The target was the Rieske domain of the cholesterol 7-desaturase nvd from Drosophila melanogaster.

Target sequence: YGILKSSQLKAGEATCVSCLGEDLVIFRSKKDIVFILDAYCPHLGANLGIGGSVADDCVICPFHQWKFRGTDGLCINIPYSTSVPKGSKLKKWISQEVDGFIFI

Starting nanobody, numbered sequentially along the chain: EVQLVESGGGLVQPGGSLTLSCAASGFTFSIFDMAWYRQAPGKKRELVAGIISKGIPEYMDSVKGRFTISRDNAKNSVYLQMNSLRAEDTAVYYCAALRIREEIRIYWGQGTLVTVSS

Modelled complex:
Amino acid sequence: YGILKSSQLKAGEATCVSCLGEDLVIFRSKKDIVFILDAYCPHLGANLGIGGSVADDCVICPFHQWKFRGTDGLCINIPYSTSVPKGSKLKKWISQEVDGFIFI
Amino acid sequence: EVQLVESGGGLVQPGGSLTLSCAASGFTFSIFDMAWYRQAPGKKRELVAGIISKGIPEYMDSVKGRFTISRDNAKNSVYLQMNSLRAEDTAVYYCAALRIREEIRIYWGQGTLVTVSS
Repeated sequence: YGILKSSQLKAGEATCVSCLGEDLVIFRSKKDIVFILDAYCPHLGANLGIGGSVADDCVICPFHQWKFRGTDGLCINIPYSTSVPKGSKLKKWISQEVDGFIFI
Repeated sequence: EVQLVESGGGLVQPGGSLTLSCAASGFTFSIFDMAWYRQAPGKKRELVAGIISKGIPEYMDSVKGRFTISRDNAKNSVYLQMNSLRAEDTAVYYCAALRIREEIRIYWGQGTLVTVSS
């Protein structure tokens, strides 16, 4: 499915889209790589596409800054903890960017 | 056994205030993250506010500036001070406790009804 024009997602930007009955966060790294994950942080359920920030190839939750890697959805950092819990992972969606459009 | 018991709900006029309380037992309260959720009739349960074990609160935009979440680890309790209440705040409010060590596990209270109406 084509879900967004490439021009609607700038480098360093995260946004929320609804597709296939799911809310998704789409973000673009400063290296111009597009990632798509399920939108809701497994901590408290905050929407990562609403107020979330981008660092490297990761999206950061706006609530308590849990950081998720775009390549596999894994939580790689919790700023107030020395470890991350099992199951702190978001589903990664396979995407392609072709001819000025982002597809899922 | 983990137990969460909410109290403080009731009927209040628009612009009024209520304080919700959640008494916790059956676990080491000081290491859990705590949150309030709400569910209006016909709506999905939604996050209202959270406060991590370290005591840092965060709020959904719809309540920021009107609601305050706090915790008292000595009393094993979490509170939600609700000011400037509006009709859209009418819902059943649920206390939740979240342990994030090793695996994420969430526990729910039974809920307390808040009705904001003339």

All structures and outcomes here were computed, and none was checked by experiment.

The first mutant, D33H + E102I, ranked far lower than the starting design, which served as the template. In the template, Asp33 in CDR1 hydrogen-bonded to the target's His43, and Glu102 in CDR3 paired backbone to backbone with the target's Lys86. The mutant could not be placed reliably on the target, so its contacts were unknown.

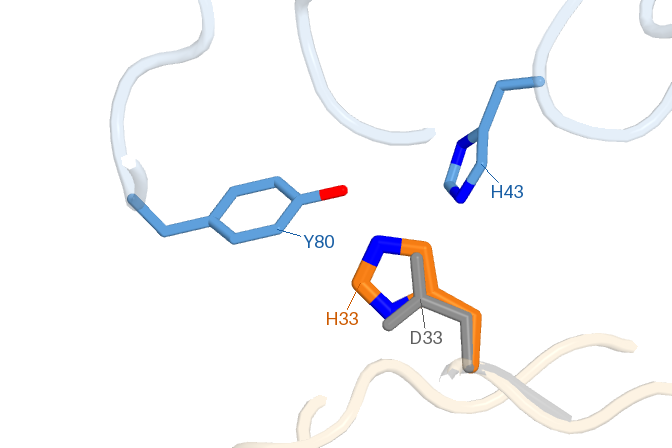
D33H overlaid on the template's pose, with the old side chain in gray, the new one in orange, and target His43 and Tyr80 in blue. Here and below, any dashes link polar atoms that lie close in one sampled model; some don't hold up in repeat predictions, and the text doesn't count them.

D33G + E58D came out far behind in the prediction. Glycine removed the side chain that had bonded to target His43, while aspartate shortened a CDR2 residue that had rested against target Phe63 and His64. No dependable pose emerged to show which loss mattered more.

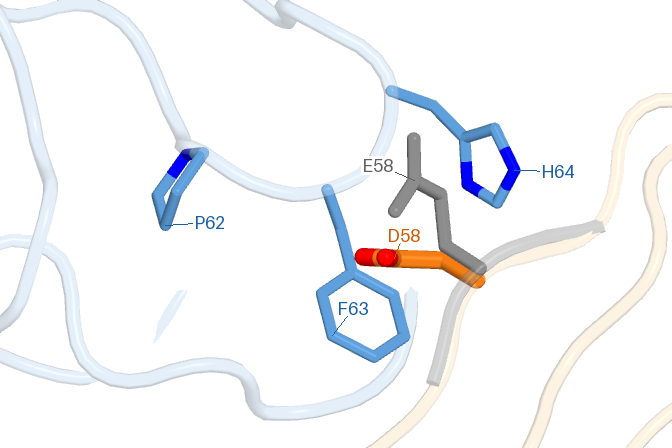
E58D overlaid on the template's pose, beside target Pro62, Phe63 and His64.

D33N + I56W was predicted to impair binding severely. Asparagine kept the shape of Asp33 without its charge, and tryptophan added bulk where the CDR2 backbone had bonded to target His64. Either could have unsettled the complex, whose arrangement became uncertain.

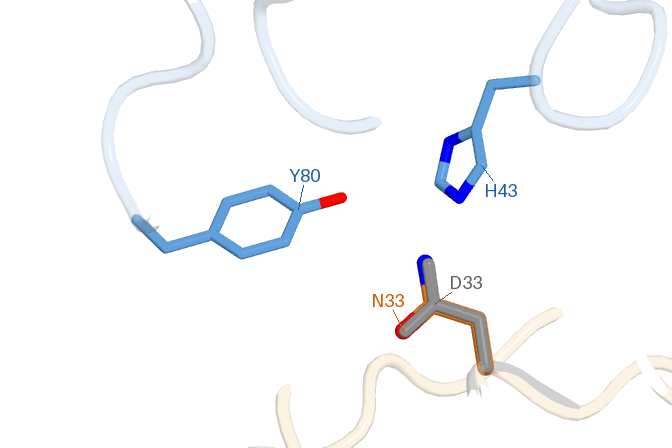
D33N superimposed on the template's pose, near target His43 and Tyr80.

With L98Y, predicted affinity was lower. Tyr98 in CDR3 lay against target His43 and Leu44 just as leucine had, and the binder's Lys54 gained contact with target Tyr80. These contacts did not explain the decline, although the larger ring may have fitted less comfortably.

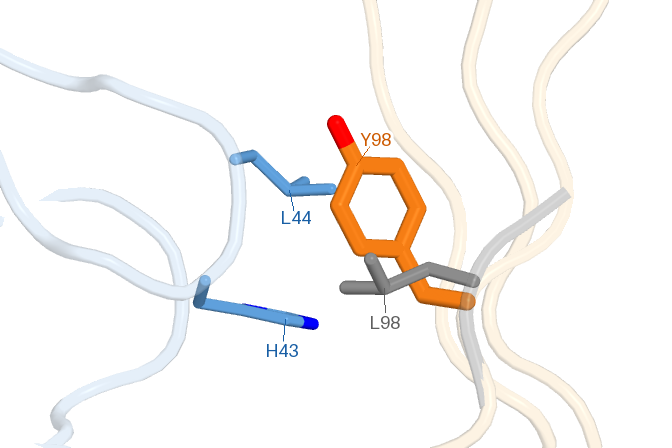
L98Y next to target His43 and Leu44.

D33I + I100T ranked far lower than the template. Isoleucine could not supply the side-chain hydrogen bond to target His43, and threonine offered less nonpolar surface where Ile100 in CDR3 had met target Trp66. The model settled on no trustworthy binding mode.

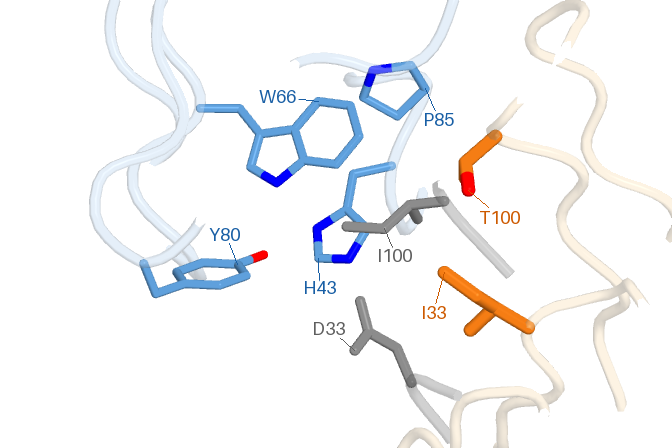
I100T and D33I with target His43, Trp66, Tyr80 and Pro85.

E58A came out far ahead in the prediction and became the template. Glu58 had touched target Phe63 and His64, whereas alanine kept only Phe63, and the binder's Ile100 picked up target Pro85. A small nonpolar group may have sat more easily against the aromatic ring in this background, since partly burying a carboxylate costs it favorable interactions with water.

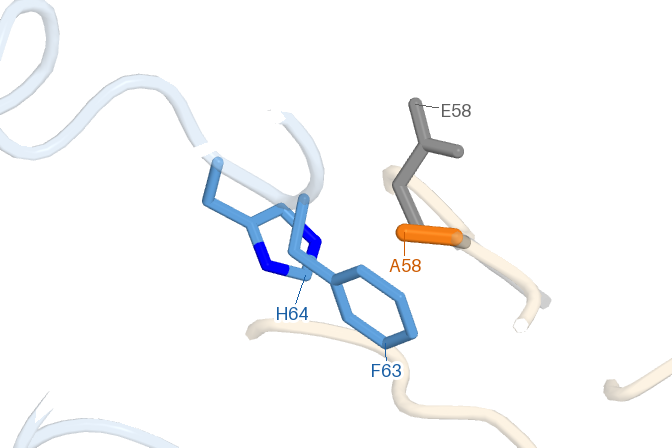
E58A beside target Phe63 and His64.

I56Q + L98V was predicted to improve binding, and both changes were carried forward. Gln56 preserved the backbone bond and packing with target His64, and its amide made possible a new hydrogen bond to target Gln65. The smaller Val98 let go of target His43 but stayed on Leu44, which the binder's Ala35 now also touched, while Ile100 lost target Pro85. The new bond was a plausible contributor, but neither change was tested alone.

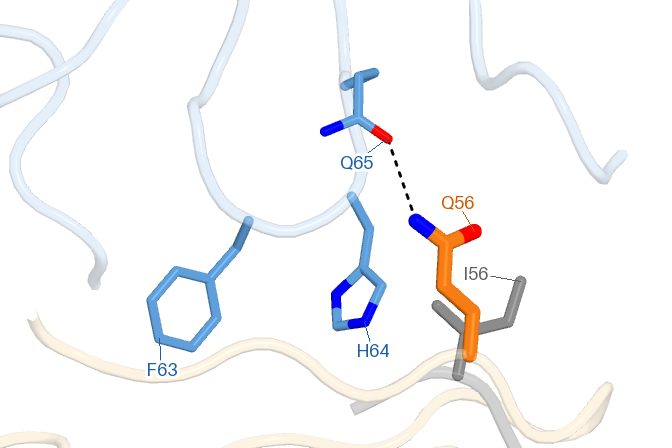
I56Q with target Phe63, His64 and Gln65.

K54I + I106H ranked higher and took over as the template. Lys54 in CDR2 had only grazed target Tyr80, whereas isoleucine packed against it, a natural pairing of aliphatic and aromatic surfaces. In CDR3, Ile106 had made no lasting contact, but histidine hydrogen-bonded to the backbone of target His43, on which the binder's Asp33 now also packed. Either change, or both, could have produced the gain.

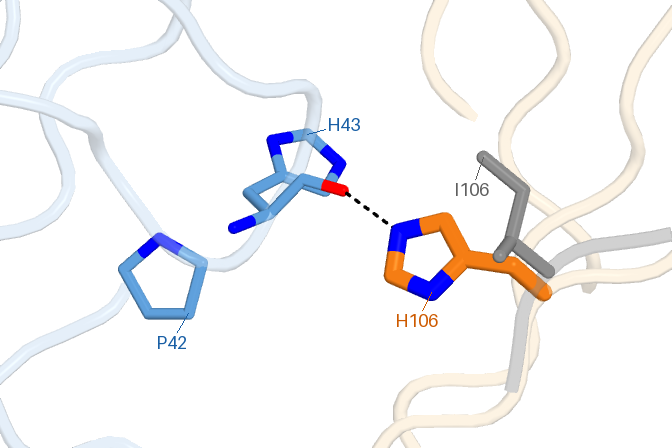
I106H near target Pro42 and His43.

For I52Y + E103M, predicted affinity was much lower. Tyr52 in CDR2 retained isoleucine's contacts with target His64 and Tyr80 and added a bond to the His64 backbone. However, the binder's Ile54 lost Tyr80, and Gln56 lost its hold on His64, suggesting that the larger ring displaced its neighbors. Met103 in CDR3 only brushed target Pro85 and Lys86, whereas glutamate had rested on that oppositely charged lysine.

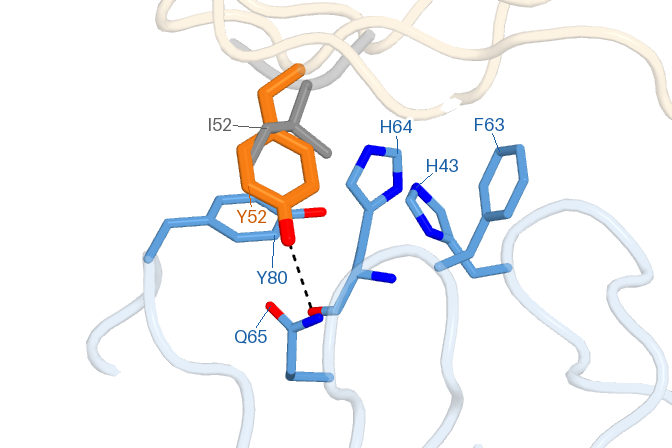
I52Y among target His43, Phe63, His64, Gln65 and Tyr80.

Q56N + A58E ranked about level with the template, which was retained. Asn56 kept the backbone bond to target His64 but gave up the packing there and the bond to Gln65. The restored Glu58 touched target His64 as well as Phe63. Given the large effect of E58A earlier, this tie suggested that the cost of glutamate depended on its surroundings.

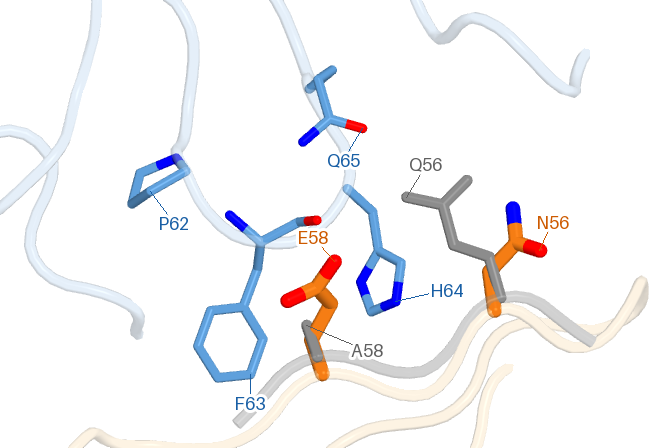
A58E and Q56N with target Pro62, Phe63, His64 and Gln65.

D33I + E103A fell far behind in the prediction. In this template, Asp33 both hydrogen-bonded to and packed against target His43 and Tyr80. Isoleucine lacked the polar atoms for those bonds, and alanine removed most of the side chain that had met target Lys86. The mutant's position on the target was left unresolved.

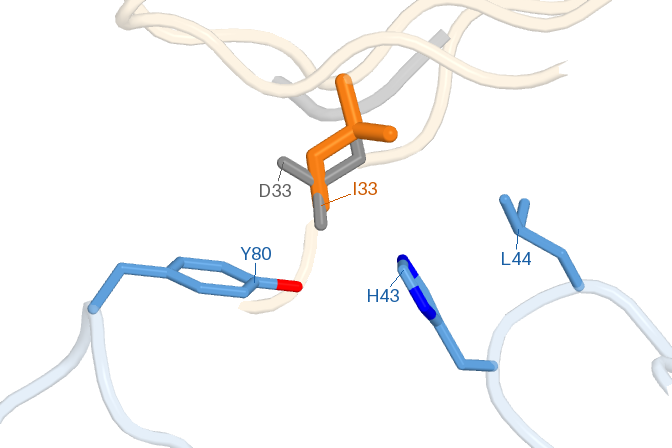
D33I beside target His43, Leu44 and Tyr80.

D33S + I52E was expected to impair binding greatly. Ser33 held on to target His43 but no longer engaged Tyr80, which also lost contact with the binder's Ile100. Glu52 still lay against target His64 and Tyr80, though it brought charge to a formerly nonpolar contact. Both changes may therefore have disturbed the fit around Tyr80.

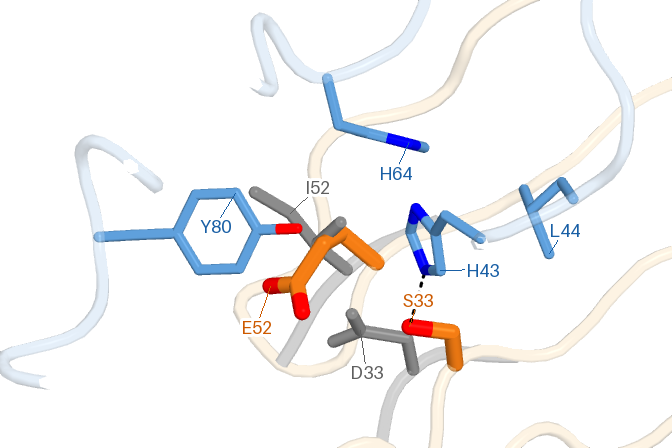
I52E and D33S with target His43, Leu44, His64 and Tyr80.

I51S ranked far lower. Both the old and the new residue made only glancing contact with target His64, yet packing disappeared between binder Asp33 and target His43, Ile54 and target Tyr80, and Gln56 and target His64. Ile51 probably supported CDR2 from within the nanobody, a job poorly suited to a small polar serine.

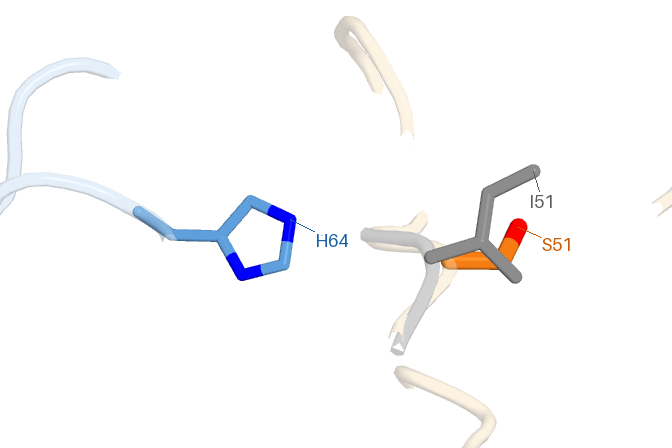
I51S near target His64.

Predicted affinity was lower for Y59M + I104T. Position 59 in CDR2 remained at the fringe of target Phe63. Ile104 in CDR3 had nestled among target Pro42, Trp66, Pro85 and Ser88, whereas threonine merely skimmed these and His43. Poorer filling of this largely nonpolar patch seemed the likelier cause, although the changes were not separated.

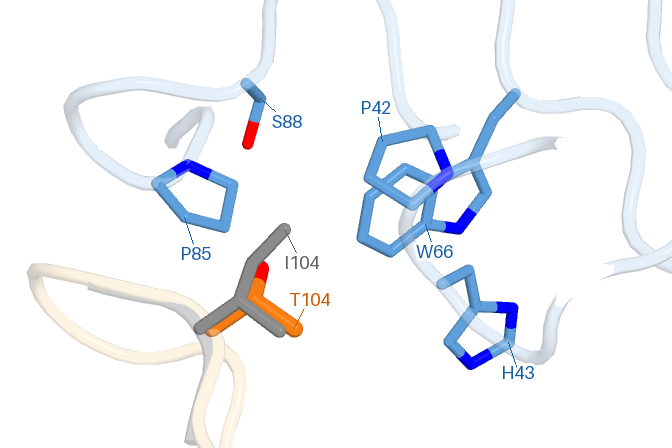
I104T among target Pro42, His43, Trp66, Pro85 and Ser88.

D33V + A58V came out far behind the template in the prediction. Valine could not reproduce the hydrogen bonds from Asp33 to target His43 and Tyr80, and at position 58 it added branching beside target Phe63. No reliable complex was available to inspect.

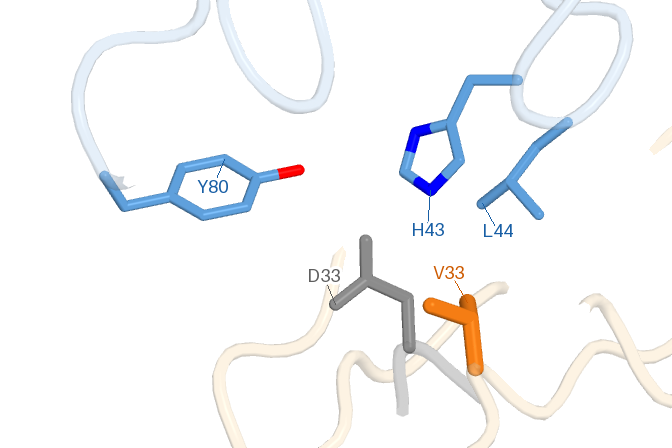
D33V with target His43, Leu44 and Tyr80.

Q56K left predicted affinity essentially unchanged and was not adopted. Lysine reproduced glutamine's backbone bond and packing with target His64, along with the hydrogen bond to target Gln65. The position appeared to tolerate different polar side chains, including a positively charged one.

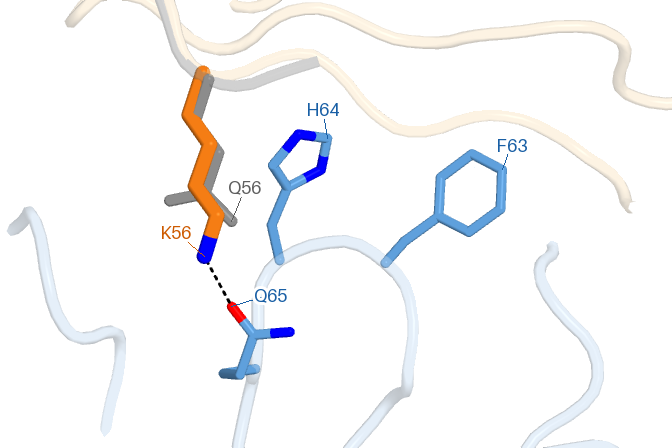
Q56K beside target Phe63, His64 and Gln65.

The best design overall carried K54I + I56Q + E58A + L98V + I106H. It ranked far higher than the start, and its interface was predicted with confidence.

Final sequence: EVQLVESGGGLVQPGGSLTLSCAASGFTFSIFDMAWYRQAPGKKRELVAGIISIGQPAYMDSVKGRFTISRDNAKNSVYLQMNSLRAEDTAVYYCAAVRIREEIRHYWGQGTLVTVSS

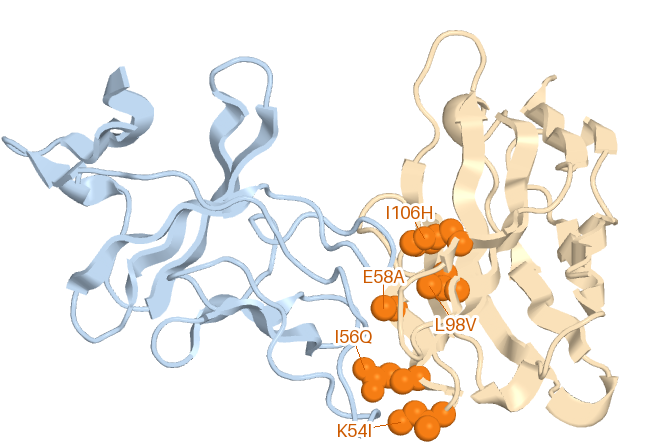
The whole final complex, with the target in pale blue, the binder in pale orange, and side chains that differ from the start as orange spheres.

Against this target, the predictions favored an aspartate at binder position 33, bonding to target His43 and Tyr80. Every mutant that replaced it ranked far lower, although each also carried a second change. Around it, they favored nonpolar packing: Ile52 and Ile54 on target Tyr80, Ile100 and Ile104 on target Trp66, and Ile51 as a likely internal support. A small alanine at position 58 suited target Phe63, though glutamate was tolerated in a later template alongside Asn56.

The preferred polar contacts came from glutamine or lysine at position 56, reaching target Gln65, and from His106, reaching the backbone of target His43. The framework residues Tyr37, Leu47 and Met60 covered target Leu44, Ala46 and Phe63 between them but were never varied, while Glu102 held target Lys86 through its backbone. The predictions argued against tyrosine at position 98, where valine was accommodated, and against serine at 51. With the caution due to paired changes, they also favored keeping Asp33, avoiding bulk or charge at 52, and avoiding a smaller, polar residue at 104.